Editing a nanobody against a clostridial ThiS family protein

A proline, the first of two in a row, marks the site where this nanobody is modelled on its target, a ThiS family protein from Clostridia. Beside the proline loop lie strands bearing hydrophobic side chains, with charged residues around them.

Target sequence: MNITVQLYPPLKFPDGAEYHQLEVKEGLSIGDLLKRLEAEGAFGDYSYQAVFAMVENDVAINDYILKAGQTVKILLRPAGG

Starting nanobody sequence: QVQLVESGGGLVQAGGSLRLSCAASGSISDVYMRGWYRQAPGKERELVAAIIDTGRISYADSVKGRFTISRDNAKNTVYLQMNSLKPEDTAVYYCNFVGLYTDSGRLKLREYWGKGTPVTVSS

Predicted starting complex, target first:
């Protein structure tokens, strides 16, 4: 299935793009996606634990199962107050 | 509702400088990110510079050392100082604010975009 991943600054794909369309297995979780993106260098020096994902304008927890055609927005976690 | 108002664009010769400004016309709670994107005719929009709530700054490789982003939190304003301008910097520059807010205990994202300010760099 195809999903779109959008990275917010300072996160960026290694090619410098803001977003990519990815072919992924059905049943892929947000947690699996974040670990994959970390391994591909999308988070630079940040660990996948320092980011969060949003799907359909809600925070998606690590166990959330992605659906075909969804856009995943990934941001650095805001500073604690 | 909130409107973003860009200013400072125009025509400039290569090697020149421009300073872009962008101000929000209303209150934006919980601003997460402020940034500048640009789009040249026939090209996709690209990030130029962004500053997030922690103060961390990100630049496109093509503008590093030439452009400087800054902010004024009290005025909900973001600036872009553009030095050593090149013809390839010609584009429409868009201001972008990203807010993260809580609605009924759930975190939500809202994006605001300006209408853009044209920048033309002549050779």
């Amino acid at each position: 299935m195809n999903i779109t991943v959008q990275l917010y600054p300072p996160l960026k794909f290694p090619d410098g793009a803001e977003y990519h369309q990815l072919e992924v297995k059905e049943g892929l979780s947000i947690g699996d996606l974040l670990k994959r993106l970390e391994a591909e260098g999308a988070f630079g020096d940040y660990s996948y634990q320092a980011v969060f994902a949003m799907v359909e304008n809600d925070v998606a927890i690590n166990d959330y199962i992605l659906k075909a055609g969804q856009t995943v927005k990934i941001l650095l976690r805001p500073a604690g107050g | 509702q909130v409107q973003l108002v860009e200013s400072g664009g125009g025509l400039v010769q290569a090697g020149g400088s421009l300073r872009l400004s962008c101000a929000a016309s209303g209150s934006i709670s919980d601003v997460y990110m402020r940034g500048w994107y640009r789009q040249a005719p026939g090209k996709e929009r690209e990030l130029v510079a962004a500053i997030i709530d922690t103060g961390r700054i990100s630049y496109a490789d093509s503008v590093k050392g030439r452009f400087t982003i800054s902010r004024d939190n009290a005025k909900n304003t973001v600036y872009l100082q553009m030095n050593s301008l090149k013809p390839e910097d010609t584009a429409v520059y868009y201001c972008n604010f990203v807010g993260l807010y809580t609605d009924s205990g759930r975190l939500k994202l809202r994006e605001y975009w300006g209408k853009g300010t044209p920048v033309t760099v002549s050779s």

Numbering is sequential along each chain and follows no antibody scheme. The binder's CDR2 and framework meet target P9 and P10, CDR1 reaches target L75 and P78, and CDR3 covers target Y8, F52, M54 and the N57 loop.

Every structure and outcome here comes from a computed model, so the effects are plausible but untested. Each design edits the binder and is compared with the parent sequence, the best one so far.

Design 1. R56->I and S58->Q change two CDR2 residues that rest on target P10, with R56 also touching and hydrogen bonding to target Y46. The pair is predicted to be neutral, and the parent sequence stays. Binder I56 keeps only target P10, while Q58 reaches target P9, P10 and K12. The loss and gains may cancel, or each may matter little.

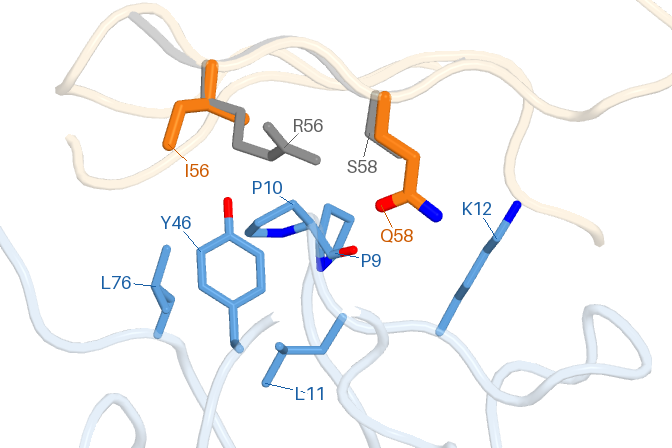
R56->I and S58->Q near target P9, P10, K12 and Y46, with old side chains gray, new ones orange and target residues blue. Throughout, dashed lines are the polar contacts of just the one model drawn; only those that persist from model to model count as bonds in the text.

Design 2. The edits are M33->Y, L100->M and L109->V. Binder M33 touches target P9, L100 touches target F52 and P78, and L109 lies on target M54 and L75 while its backbone hydrogen bonds to target N57. The design is predicted to bind far more weakly. Binder Y33 adds target Y8 and M100 keeps its partners, but V109 trades target L75 and N57 for F52 and V59. The pose shifts and framework salt bridges to target E18 and K12 disappear, suggesting a disturbed overall fit.

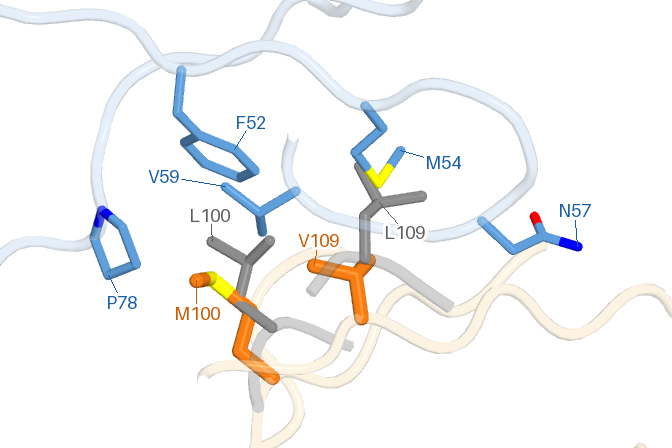
L109->V and L100->M near target F52, M54, V59 and P78, with the old binder laid onto the new pose.

Design 3. D53->A changes a residue against target P78, and L109->Y replaces the leucine on target M54 and L75. The calculation strongly disfavors the pair. No reliable binding arrangement emerges, so there are no new contacts to interpret. Tyrosine may be too bulky for the leucine's place, though the alanine could contribute.

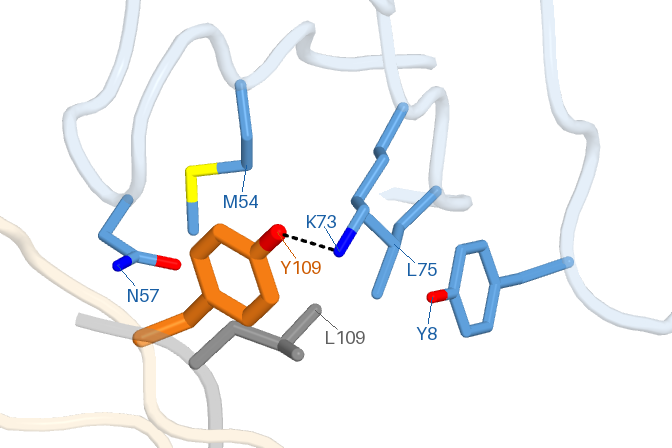
L109->Y among target Y8, M54, N57, K73 and L75.

Design 4. T54->S and S58->Y alter CDR2 residues touching target A79 and P10, respectively. The result is computed to be unfavorable. Binder S54 has no lasting contact, Y58 lies on target P9 and K12 instead, and distant K108 lets go of target N57. Either the missing methyl group or the added ring could change how the binder sits.

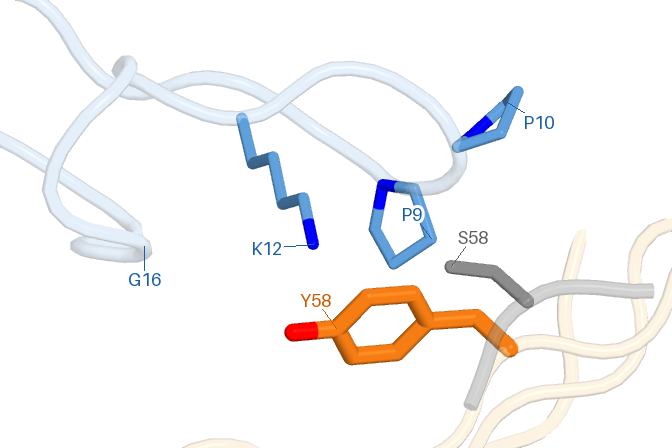
S58->Y beside target P9, P10 and K12.

Design 5. Y32->F, S58->R and L100->R come together. Binder Y32 lies on target L75 and P78 and hydrogen bonds to the backbone of target L76; S58 touches target P10, and L100 target F52 and P78. The combination is predicted to be highly deleterious. The model cannot place the binder with confidence. Possible causes include the lost hydroxyl, a positive charge near target K12, and another against a hydrophobic patch.

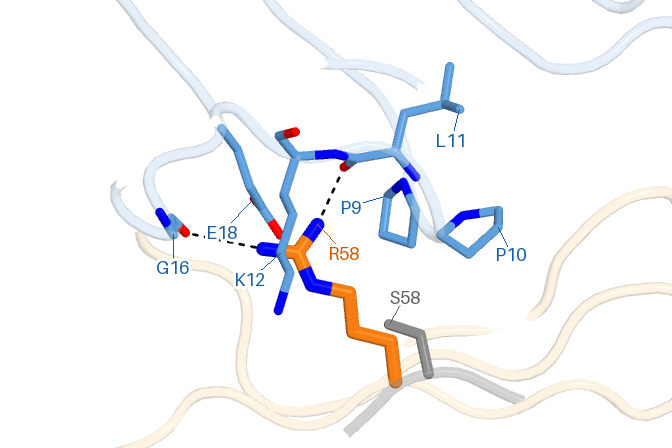
S58->R near target P9, P10, K12 and E18.

Design 6. M33->I replaces the CDR1 methionine that touches target P9. This design is predicted to bind more tightly and becomes the parent sequence. Binder I33 keeps the proline contact and adds target Y8. A compact, branched side chain probably fits here with less flexibility to lose. Tyrosine reaches the same pair in design 2, but the accompanying edits obscure its effect.

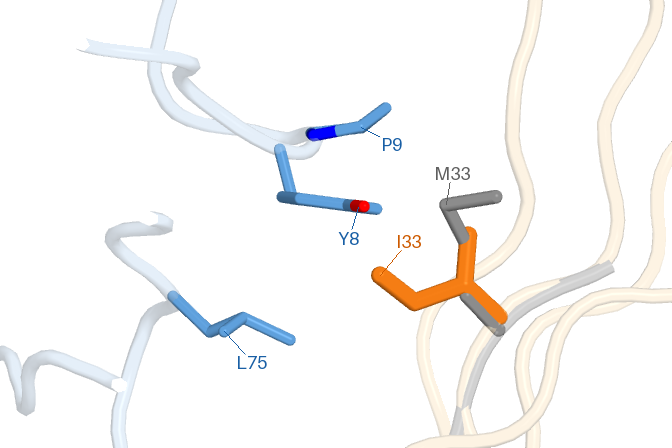
M33->I beside target Y8, P9 and L75.

Design 7. Y32->H is paired with S58->A. Binder Y32 touches target L75 and P78 and now bonds to the backbone of both target L76 and R77, while S58 touches target P10. Predicted binding is about unchanged, and neither edit is kept. Binder H32 retains target L76 and P78, A58 retains target P10, and D53 gains a bond to the backbone of target A79. A smaller hydrogen-bonding ring seems able to cover much of tyrosine's role.

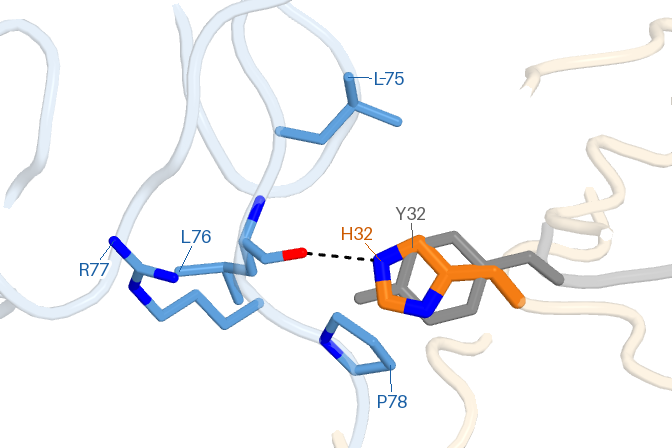
Y32->H beside target L75, L76, R77 and P78.

Design 8. I52->F and L109->F put rings in place of aliphatic side chains, the first on target P9 and P10, the second on target M54 and L75. Binding is predicted to be much weaker. Binder F52 holds only target P9, and F109 adds target K73 but loses the backbone bond to target N57. The salt bridge from binder R45 to target E18 also goes. One or both rings may be too large to sit without displacing their neighbors.

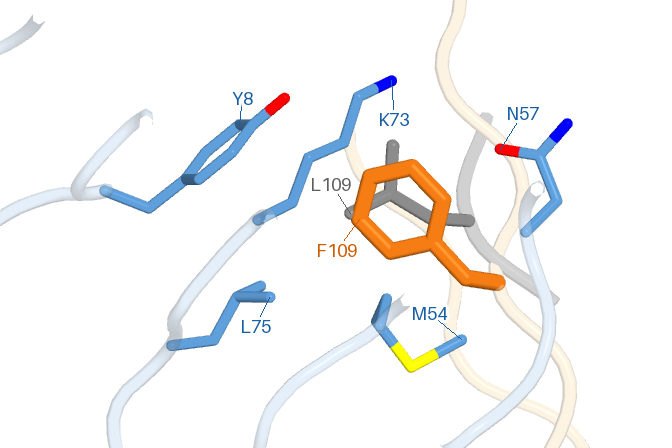
L109->F among target M54, N57, K73 and L75.

Design 9. I52->V, L107->F and L109->F edit the contacts with the target's proline pair, its F52 and V59, and its M54 and L75, respectively. The set is computed to be very unfavorable. Binder V52 only grazes the prolines, F107 loses target F52, and F109 adds target Y8 and K73 while CDR3's hydrogen bonds to target N57 vanish. Every replacement of binder L109 has accompanied a large decline, which suggests that leucine's shape matters, although none isolates it.

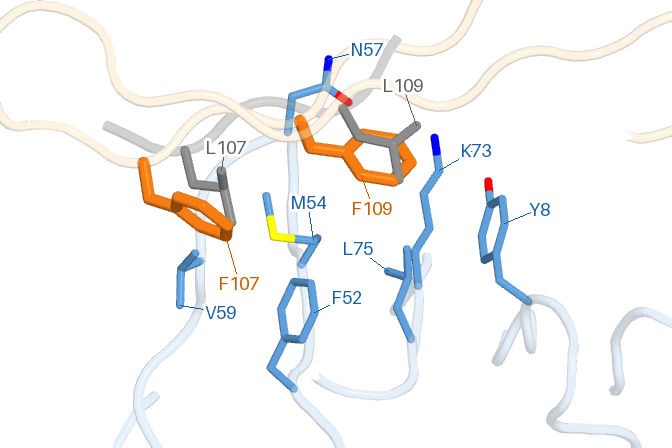
L107->F and L109->F near target Y8, F52, M54, N57 and V59.

Design 10. K108->N replaces a CDR3 lysine that lies against target N57, bonds to its backbone and forms a salt bridge with target D58. The edit is predicted to be deleterious. Binder N108 makes no stable contact, L109 loses its bond to target N57, and E111 its salt bridge with target K73. The long, positive side chain probably anchors this stretch of CDR3.

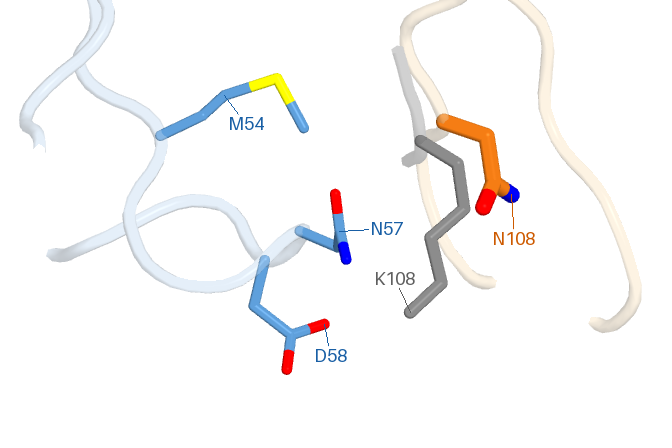
K108->N beside target M54, N57 and D58.

Design 11. I52->T, T54->V and K108->R change the residues facing the target's proline pair, its A79, and its N57 and D58, in that order. The design is disfavored by the calculation. Binder R108 preserves the hydrogen bond and salt bridge but not the packing against target N57, while T52 and V54 scarcely reach their partners. Looser packing is a likely cause, but it cannot be pinned on one edit.

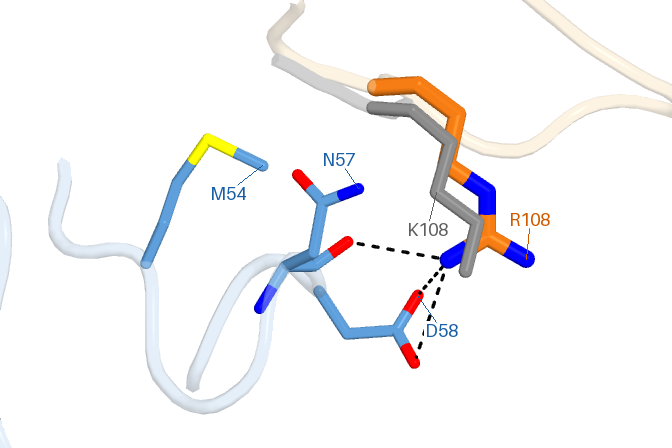
K108->R beside target M54, N57 and D58.

Design 12. Y32->E, I52->M and V98->I alter the tyrosine along target L75 to P78, the isoleucine on the target prolines, and the valine on target Y8. The design is predicted to bind more weakly. Binder M52 and I98 keep their partners, but E32 only brushes target P78, and I33 loses target Y8. The contacts point toward the missing tyrosine without proving it responsible.

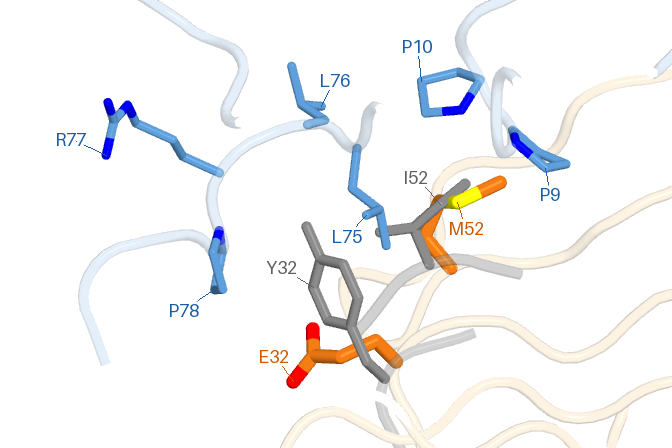
Y32->E and I52->M near target P9, P10, L75 and P78.

Design 13. Y32->E alone replaces the ring that rests on target L75 and P78 and bonds to the backbone between them. It is computed to be unfavorable. Glutamate again hardly reaches target P78 and makes neither hydrogen bond. This edit is thus enough to weaken predicted binding, probably because a carboxylate can neither cover a hydrophobic surface nor donate a hydrogen bond.

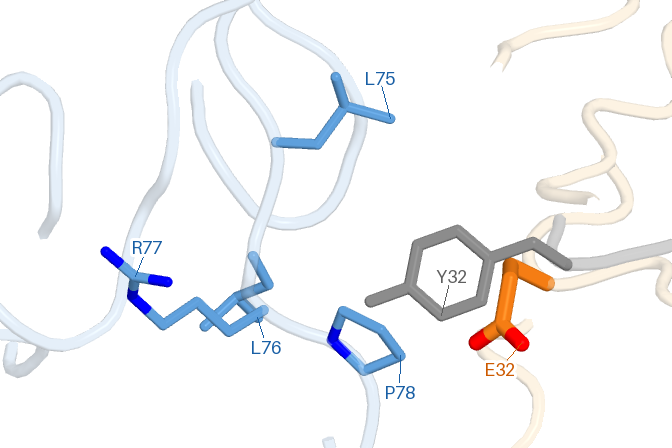
Y32->E beside target L75, L76, R77 and P78.

Design 14. A50->N changes the CDR2 alanine against target P9. This single edit is strongly disfavored by the calculation. Binder N50 still touches the proline and Y37 gains a bond to target E18, but S58 loses target P10, D61 its salt bridge with target K12, and K108 its bond to target N57. Such scattered losses suggest that a larger, polar side chain pushes the surfaces out of alignment.

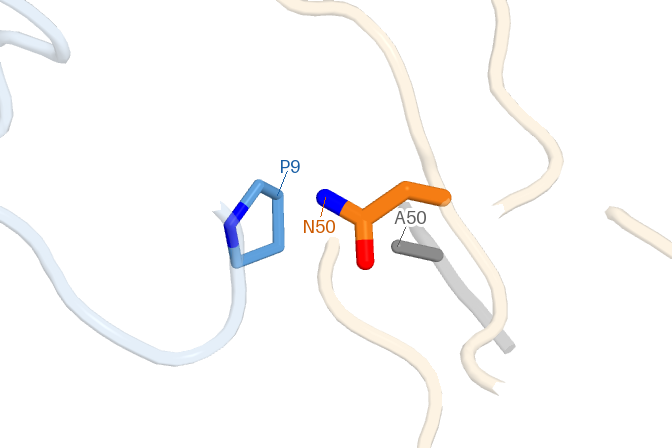
A50->N next to target P9.

Design 15. The edits are I52->L, Y59->F and R106->F. Binder I52 covers both target prolines, whereas Y59 and R106 only skim target K12 and D58, respectively, in the parent sequence. The set is predicted to be neutral and is not carried forward. Binder L52 rests on target P10, F59 remains marginal, and F106 has no lasting contact. Leucine appears tolerated, and the other two positions look peripheral.

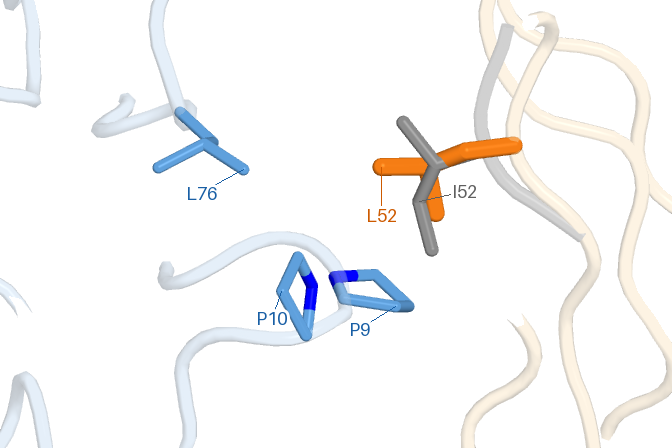
I52->L near target P9, P10 and L76.

Design 16. R106->N replaces the arginine that lightly touches target D58. The calculation finds essentially no difference, so the parent sequence stands. Binder N106 makes no steady contact. Compared with design 10, this suggests that binder K108 is the more important partner for that aspartate.

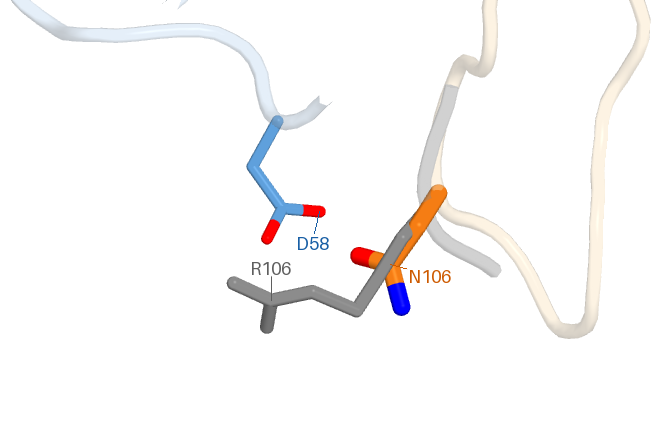
R106->N near target D58.

Design 17. V31->I, R56->I and S58->D come together. Binder V31 has no regular contact, R56 touches target P10 and bonds to target Y46, and S58 touches target P10. The design is favored by the calculation and becomes the parent sequence. Binder I31 stays out of contact, I56 and D58 both rest on target P10, and binder D58 forms a salt bridge with target K12. Binder D61 and E111 lose their bridges to target K12 and K73. Since R56->I is also part of neutral design 1, the new charge pair is a plausible explanation, though it is never tested alone.

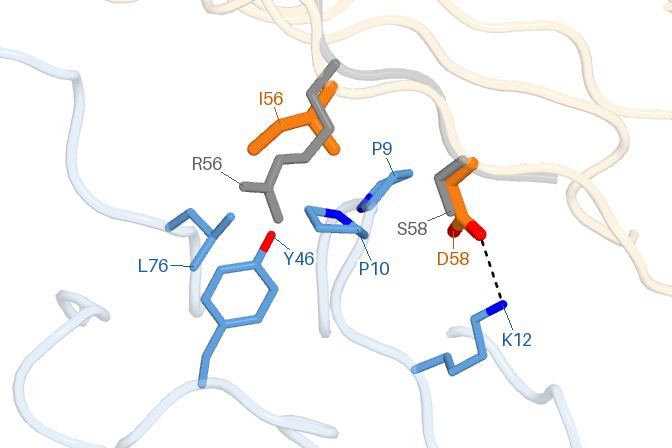
R56->I and S58->D near target P9, P10, K12 and Y46.

Design 18. Y32->N, Y59->W and L100->S change the tyrosine along target L75 to P78, a marginal neighbor of target K12, and the leucine on target F52. Much weaker binding is predicted. All three new residues make only glancing contact, and binder K108 loses its bond to target N57, although I33 regains target P9 and E111 target K73. Making two hydrophobic contacts small and polar probably leaves this surface poorly covered.

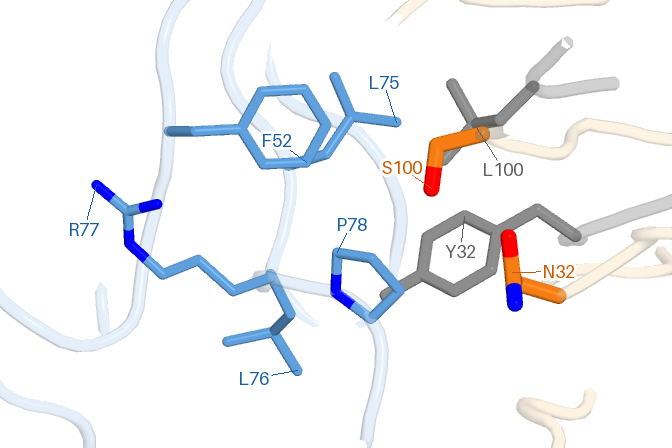
Y32->N and L100->S near target F52, L75, L76 and P78.

Design 19. I52->L and D53->S edit the isoleucine on target P9 and P10 and an aspartate that by now has no stable contact. The pair is predicted to be beneficial, and both edits are kept. Binder L52 touches only target P10, and S53 finds no steady partner, so the contacts do not explain the gain. Leucine also appears in neutral design 15, so the serine or the changed surroundings may matter.

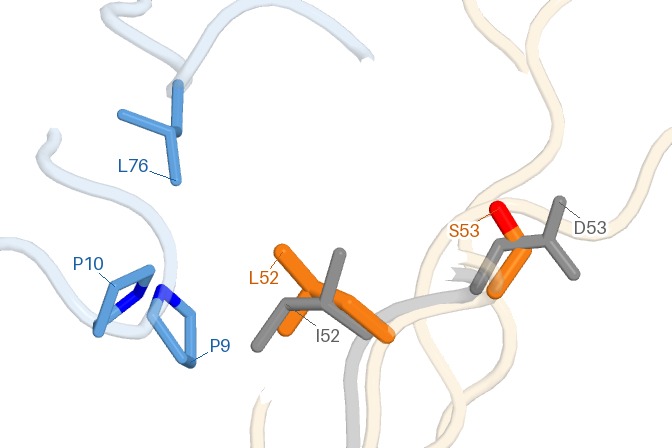
I52->L and D53->S near target P9, P10 and L76.

The best design overall is design 19, which carries V31->I, M33->I, I52->L, D53->S, R56->I and S58->D. Its interface is modelled with confidence, and it is predicted to bind far more tightly than the starting nanobody.

Final sequence: QVQLVESGGGLVQAGGSLRLSCAASGSISDIYIRGWYRQAPGKERELVAAILSTGIIDYADSVKGRFTISRDNAKNTVYLQMNSLKPEDTAVYYCNFVGLYTDSGRLKLREYWGKGTPVTVSS

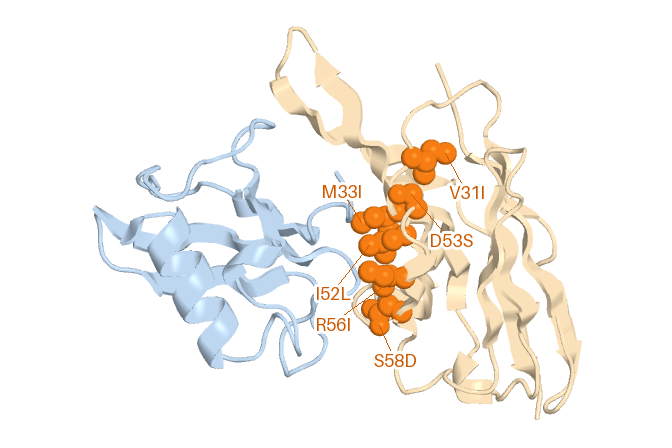
The whole final complex, with the target pale blue, the binder pale orange and side chains that differ from the start as orange spheres.

Around the target's proline loop, the predictions favor aliphatic binder side chains of modest size: isoleucine at 33 against target Y8, alanine at 50 against target P9, and leucine at 52 and isoleucine at 56 against target P10. They also favor a design with aspartate at binder position 58, facing target K12. Among the retained edits, only M33->I shows its computed benefit in isolation.

Across the rest of the site, the predictions favor keeping the starting contacts. Binder position 32 suits a ring that can hydrogen bond to the target backbone. Leucines at 100, 107 and 109 cover the patch formed by target F52, M54, V59 and L75, and lysine at 108 holds target N57 and D58. Binder position 106 appears tolerant of change.

The clearest edits to avoid, each disfavored on its own, are asparagine at binder position 50 or 108 and glutamate at 32. Combined edits also argue against replacing the leucine at 109, putting a polar or charged residue at 100, or making 52 smaller or aromatic.